# Tuning a minibinder against the archaeal protein KGY68_00680

The target is KGY68_00680, a UPF0251 protein from Archaea, and the sequence shown may be one domain of it.

Target sequence: MPRRRRGKRRGRRRGKRRVAKVPDKRVFSPESDEETPTISLKVEEVEALRLVDRENLTQEEAAGEMGVCRKTLWNDLKSARKKVAEALTEGKTIRIEGGSYSLK

Starting binder, 71 residues: MDEIIEILVGAASRILTLAADRPDERAVEELRRLYERSHRRLKRNGVSPRSIRRFERFFRSLLRSMERELQ

Predicted starting complex, target first:
């Protein structure tokens, strides 16, 4: 019996994002503690933060830059912001690592 | 997310992405200005002293890391 789905899924992205570069500085610890719990930010999550929160692009513009639909950008942005909030409120290390992306 | 959390996260996100990029003296100065604006906004909006202290520690950690890379 053939599988019901193969390859691309309807209404869902495969996870590839275009990013301008991988950040040079990738580990950010709280000032006084080298052994804090770690939160992993994916490279494309940082790109979403950069485009929207730092460069002030609209979500539509940022999605275009990343080669994804607006919904995917919004999900990446929402996830990234939640992780940043968690790191701040709970004193966790941020590690930028992993992800599914291609360089521009 | 309520207004206070949004302001805190937005400020931290700008600082984080700036610090993660390619640091230079211009980036450090922009980071300081962004921090000062954000710190005043947090206080004005009644952010708890505990959250403000965590934001301050976050900024100092990033700033020291950037300054070490410039030295």
């Amino acid at each position: 019996m053939p599988r019901r789905r193969r390859g691309k899924r309807r209404g869902r992205r495969r996870g590839k994002r275009r990013v301008a570069k991988v950040p040079d500085k990738r580990v950010f610890s709280p000032e006084s503690d080298e052994e804090t719990p770690t939160i992993s930010l994916k490279v494309e999550e940082v790109e979403a933060l950069r485009l929207v929160d730092r460069e002030n692009l609209t979500q539509e513009e940022a999605a275009g830059e990343m080669g994804v639909c607006r919904k995917t950008l919004w999900n990446d942005l929402k996830s990234a912001r939640k992780k940043v909030a968690e790191a701040l409120t709970e004193g966790k290390t941020i590690r930028i690592e992993g992800g599914s992306y291609s360089l521009k | 997310m309520d207004e206070i959390i949004e302001i805190l996260v937005g400020a931290a996100s700008r600082i984080l992405t700036l610090a993660a990029d390619r640091p230079d003296e211009r980036a450090v100065e922009e980071l300081r200005r962004l921090y000062e604006r954000s710190h005043r906004r947090l206080k004005r909006n009644g952010v708890s002293p505990r959250s403000i202290r965590r934001f301050e520690r976050f900024f100092r950690s990033l700033l020291r890391s950037m300054e070490r890379e410039l030295q």

The site combines target helices bearing L49, D53, R54, R81, V84 and L88, a strand bearing I94, and a loop region from K21 to E31. The binder meets it mainly with helices 1 and 3.

Every structure and outcome here is a computed prediction, with no measurement behind it. Each trial makes substitutions in the binder and is compared with the working design, the best so far.

## Trial 1: L to I at position 16, D to R at position 21

Problem: Is the I16/R21 variant predicted to bind more or less avidly than the working design?

Solution: Less avidly, so it is dropped. Binder L16 packs against target F28 and I94, whereas isoleucine keeps only I94. Binder D21 forms a salt bridge with target R54, which arginine replaces with like charges close together. Either change could hurt.

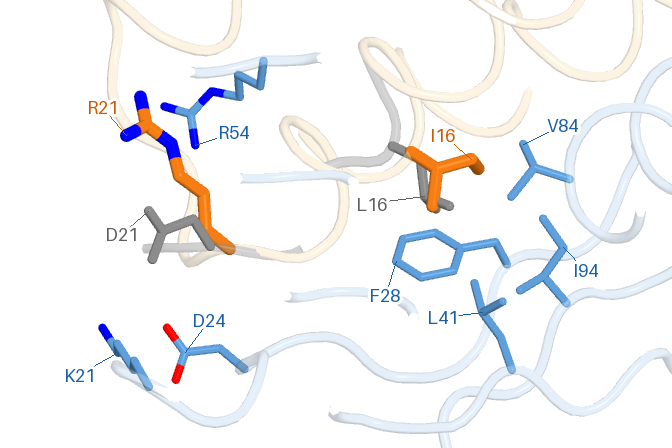
L to I at position 16 and D to R at position 21 (old side chains gray, new orange), with target residues including F28, R54 and I94 in blue. In every panel, a dashed line is a polar contact in that particular model; the discussion ignores those that don't recur across predictions.

## Trial 2: A to V at position 19, A to E at position 20

Problem: Would V19 and E20 be worth keeping for predicted binding?

Solution: No, it declines. Binder V19 still touches target F28. Binder E20 reaches target K21 and keeps P23, but loses alanine's contact with F28 and its backbone hydrogen bonds to D24 and K25. Larger side chains may fit poorly against this loop.

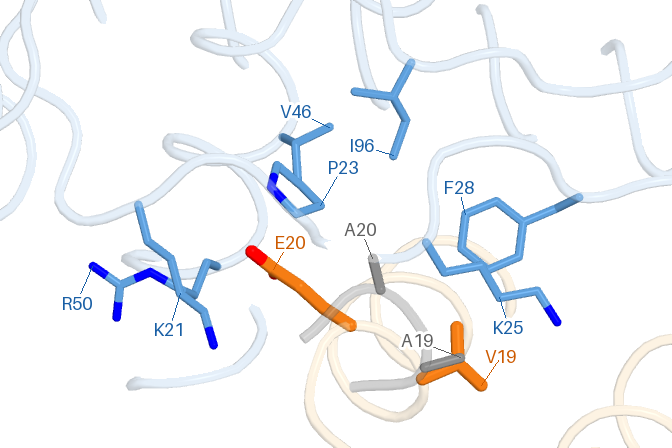
A to V at position 19 and A to E at position 20, with target K21, P23, K25 and F28.

## Trial 3: L to P at position 8, R to Q at position 54, R to F at position 60

Problem: How do P8, Q54 and F60 alter predicted recognition of the target?

Solution: It worsens greatly, and no reliable pose emerges. In the working design, binder L8 rests on target L88, binder R54 meets target T89, and binder R60 grazes target E31. Proline tends to break helices, making it a suspect, though this trial cannot assign blame.

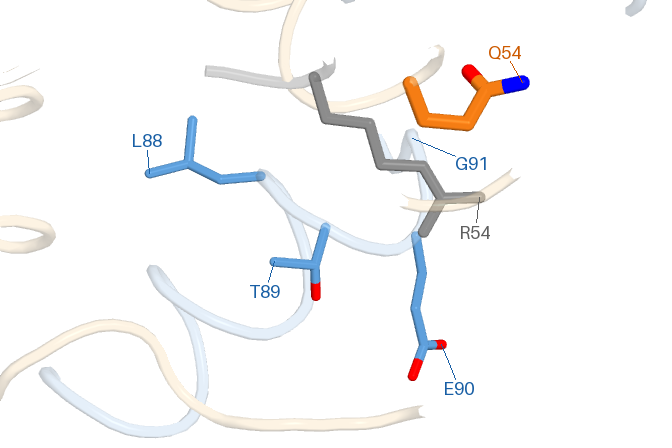
R to Q at position 54, with target L88, T89, E90 and G91.

## Trial 4: D to G at position 24, S to A at position 65

Problem: Should we expect the G24/A65 variant to bind more or less avidly?

Solution: Less avidly, and its placement is uncertain. Binder D24 has no lasting target contact and binder S65 only brushes target K25, so contacts explain little. Glycine might loosen the binder's own loop.

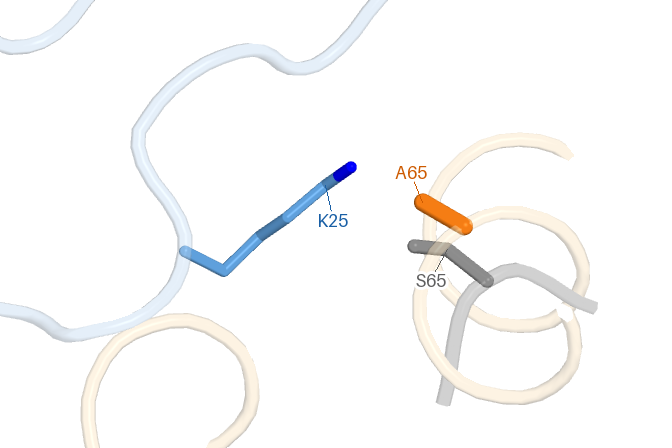
S to A at position 65, with target K25.

## Trial 5: V to I at position 9, L to K at position 16, F to V at position 58

Problem: If I9, K16 and V58 were adopted, would predicted binding benefit?

Solution: No, it falls sharply, leaving no trustworthy pose. Binder V9 sits against target R81, V84 and A85, binder L16 against target F28 and I94, and binder F58 against target L88 and I94. Adding a charge to this largely hydrophobic patch while removing an aromatic ring probably disrupts it.

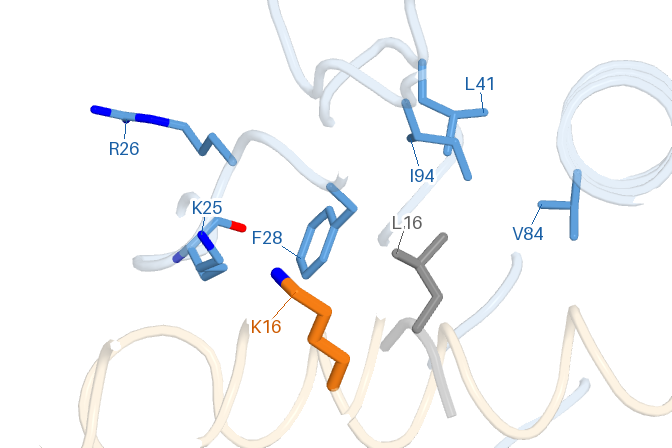
L to K at position 16, laid onto the earlier design's pose, with target F28, L41, V84 and I94.

## Trial 6: D to E at position 21, S to V at position 65

Problem: What do E21 and V65 do to modelled recognition?

Solution: It worsens. Binder E21 preserves the salt bridge to target R54, and binder V65 packs against target K25, which serine only skims. These contacts do not explain the decline.

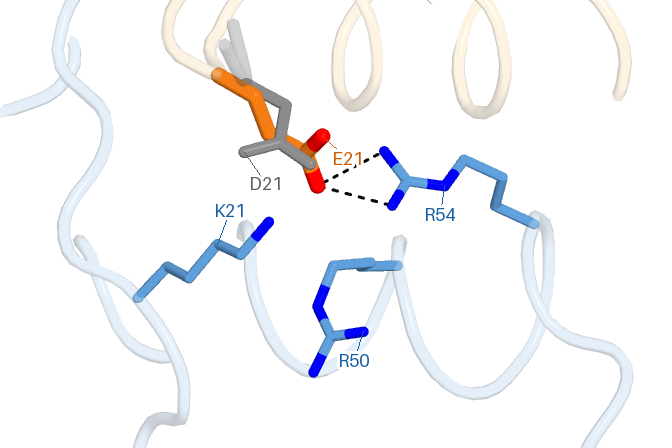
D to E at position 21, with target K21, R50 and R54.

## Trial 7: R to Q at position 54

Problem: Is the Q54 variant predicted to bind more or less avidly?

Solution: About equally, so the working design stays. Binder Q54 keeps arginine's contact with target T89 and adds E90 and G91. A positive charge seems unnecessary here, and this substitution alone is unlikely to explain trial 3.

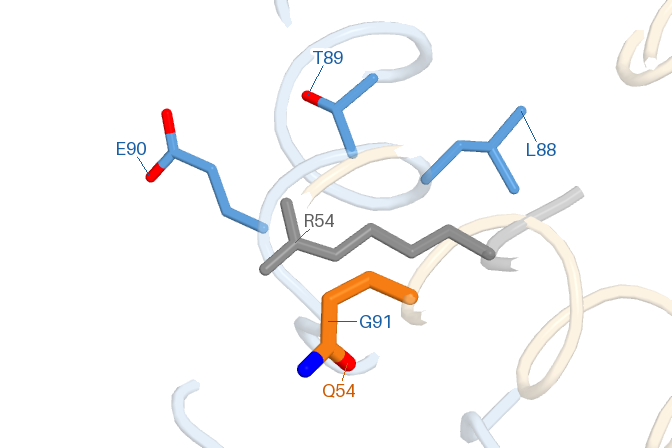
R to Q at position 54, with target L88, T89, E90 and G91.

## Trial 8: S to L at position 13, T to M at position 17

Problem: Would L13 and M17 be worth adopting for predicted binding?

Solution: No, it declines. Binder position 13 keeps target L49 but trades D53 for V84. Binder M17 touches target V46, R50 and R54, losing threonine's contact with L49 and its backbone hydrogen bond to R54. The extra bulk may keep helix 1 from seating well.

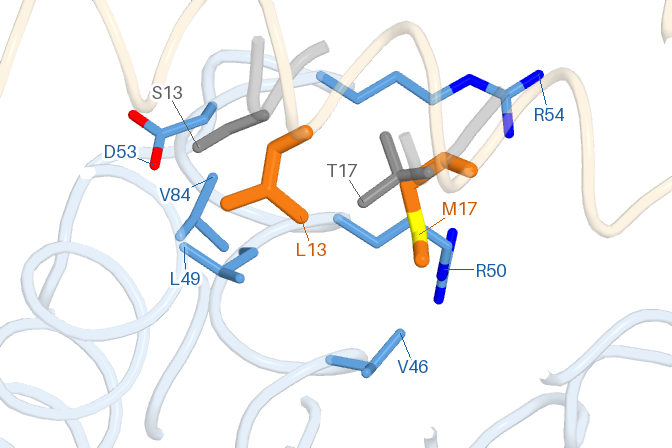
S to L at position 13 and T to M at position 17, with target V46, L49, R50, D53, R54 and V84.

## Trial 9: E to L at position 69

Problem: How does L69 alter predicted recognition?

Solution: It worsens. Binder E69 lightly touches target K25, while leucine finds no stable partner. A large, exposed hydrophobic side chain may be unfavorable, but so faint a contact leaves the cause unclear.

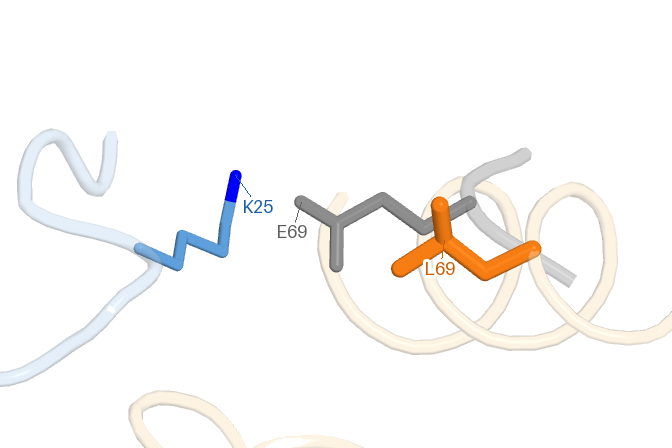
E to L at position 69, with target K25.

## Trial 10: G to R at position 10, D to E at position 21

Problem: Is the R10/E21 variant expected to bind more or less avidly?

Solution: More avidly, and it becomes the working design. Binder G10 has no steady partner, whereas arginine packs against target D53 and forms a salt bridge with it, despite the like charge of target R81 nearby. Binder E21 retains the bridge to target R54, to which binder T17 gains a hydrogen bond. Replacing glycine may also steady the helix, though neither substitution is tested alone.

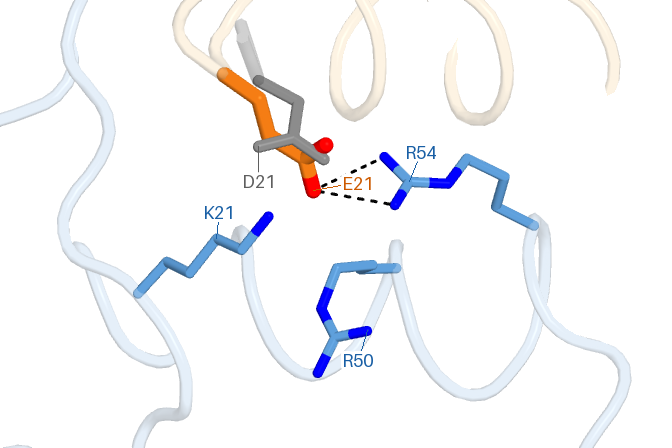
D to E at position 21, with target K21, R50 and R54.

## Trial 11: S to A at position 61

Problem: If A61 were adopted, would predicted binding benefit?

Solution: Yes, greatly, and it is carried forward. Binder S61 just grazes target E31, while alanine lies lightly against target F28, S29 and P30. Binder S65 also gains contact with target F28. Such modest changes hardly explain so large a gain, but a small, nonpolar, helix-favoring residue may help helix 3 settle against the loop.

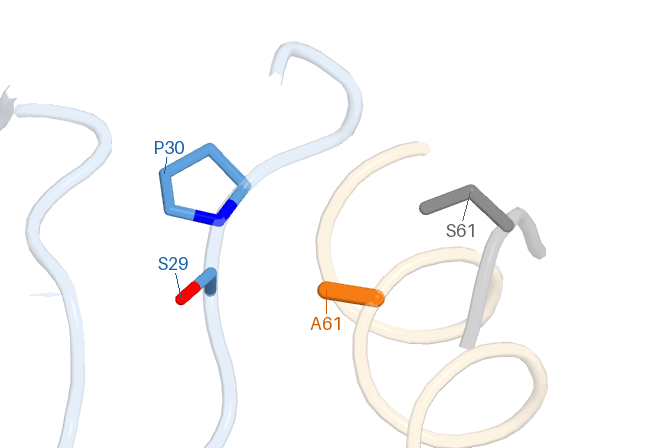
S to A at position 61, with the old binder laid onto the new pose beside target S29 and P30.

## Trial 12: I to E at position 5, A to K at position 27, E to A at position 69

Problem: How do E5, K27 and A69 change modelled recognition?

Solution: It improves, and all three join the working design. Binder E5 newly brushes target A85, while binder position 27, in helix 2, remains without a steady contact. Binder A69 gives up the salt bridge that glutamate by now makes with target K25, and only skims R26. Binder A19 loses target F28, but new hydrogen bonds link binder A19 and S65 to target R26, and binder R64 to the backbone of target S29. The benefit may be indirect, and no single substitution can claim it.

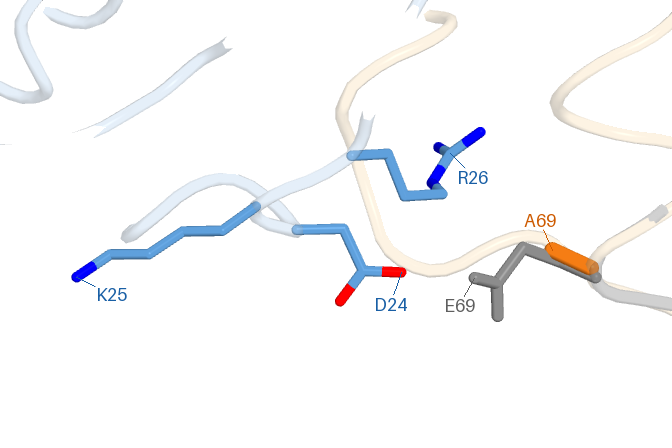
E to A at position 69, with target D24, K25 and R26.

## Trial 13: R to N at position 14, A to D at position 19, M to E at position 66

Problem: Is the N14/D19/E66 variant predicted to bind more or less avidly?

Solution: Far less avidly, so it is discarded. Binder R14 hydrogen-bonds to the backbone of target D53 and packs against D53 and R54, whereas asparagine keeps only R54. Binder D19 trades a backbone hydrogen bond with target R26 for a salt bridge to target K21, and binder E66 loses methionine's faint touch on R26. The pose shifts and binder R10 and S13 stop packing on target D53, suggesting that helix 1 loses an anchor.

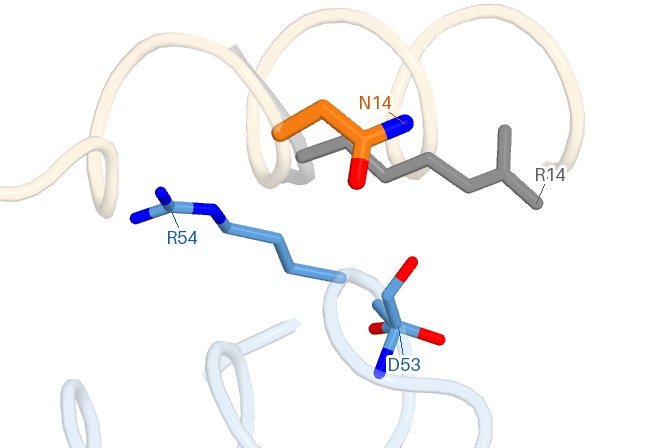
R to N at position 14, with target D53 and R54.

## Trial 14: V to Y at position 9

Problem: Would Y9 be worth keeping for predicted binding?

Solution: No, it drops steeply. Binder V9 nestles among target R81, V84 and A85, but tyrosine loses V84. Binder R10 also stops packing on target R81, and binder R14 on target D53. The ring is probably too large for this recess.

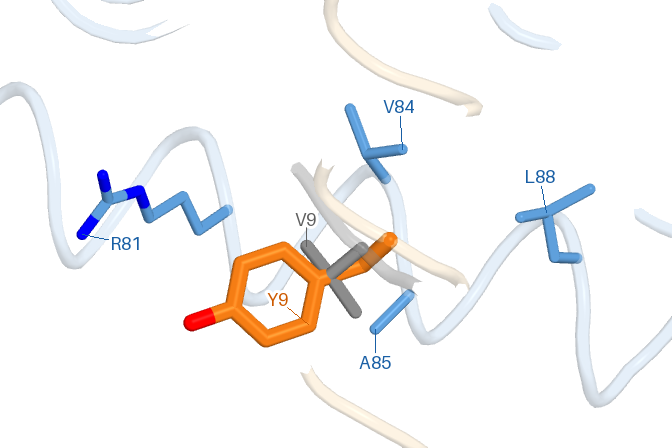
V to Y at position 9, with target R81, V84, A85 and L88.

## Trial 15: R to H at position 10

Problem: How does H10 alter predicted recognition?

Solution: It is essentially unchanged, so R10 stays. Binder H10 still packs against target D53, replacing the salt bridge with a hydrogen bond to that residue's backbone. It also gives up both the packing and the like-charge encounter with target R81. These gains and losses may cancel.

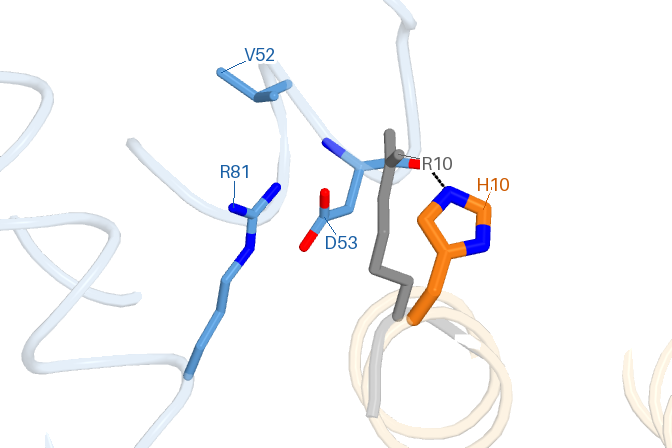
R to H at position 10, with target V52, D53 and R81.

## Trial 16: S to V at position 65

Problem: Should we expect the V65 variant to bind more or less avidly?

Solution: About equally, and S65 stays. Binder V65 keeps target F28 and adds K25, but both it and binder A19 lose their hydrogen bonds to target R26. Packing may offset the lost polar contacts here, although valine appears in a poorer variant in trial 6.

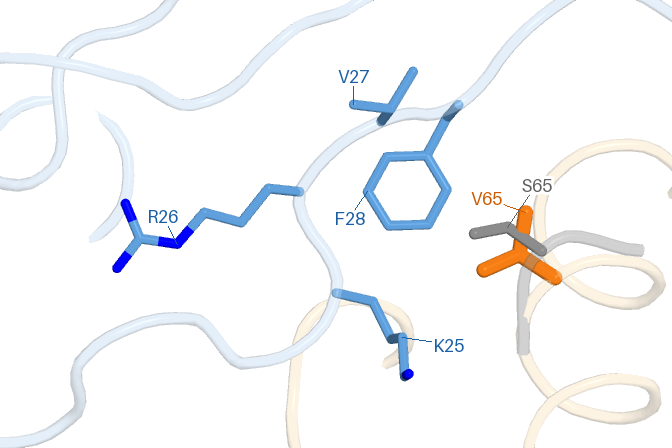
S to V at position 65, with target K25, R26, V27 and F28.

## Trial 17: S to A at position 13

Problem: If A13 were adopted, would predicted binding benefit?

Solution: Not especially; it barely changes, and S13 stays. Either binder residue packs against target L49 and D53, so the hydroxyl seems dispensable. Together with trial 8, this suggests that small size matters more.

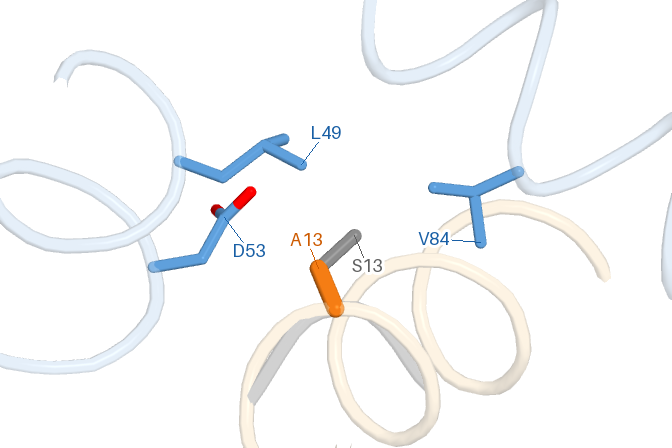
S to A at position 13, with target L49, D53 and V84.

## The final design

The best design comes from trial 12 and carries E5, R10, E21, K27, A61 and A69. It is predicted to bind far better than the start, with a confidently modelled interface.

Final sequence: MDEIEEILVRAASRILTLAAERPDERKVEELRRLYERSHRRLKRNGVSPRSIRRFERFFRALLRSMERALQ

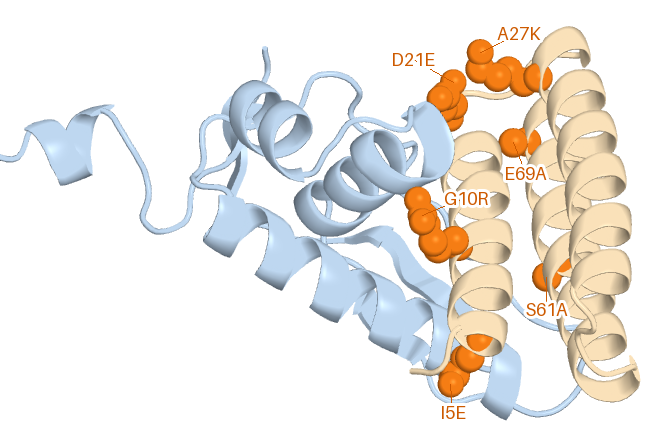
The whole final complex, with the target pale blue, the binder pale orange, and side chains that differ from the start as orange spheres.

## What this target wants

The predictions favor a hydrophobic center, with binder L8, A12, L16, F58 and L62 covering target F28, L88 and I94, and a compact V9 against target V84. They also favor small residues at binder position 13 and especially at 61, where alanine gives the clearest single gain.

Around this center, the models favor polar partners for target D53 and R54: arginine or histidine at binder position 10, along with R14, T17 and an acidic residue at 21. Binder R60 and R64 pair with target E31, and binder E6 with target R81. Binder position 54 tolerates glutamine, and 65 tolerates valine in the final design.

The predictions argue against tyrosine at binder position 9 and leucine at 69. Evidence from combined substitutions also cautions against proline in helix 1, charge at 16, a positive residue at 21, extra bulk at 13, 17 or 20, and shorter side chains at 14 or 58.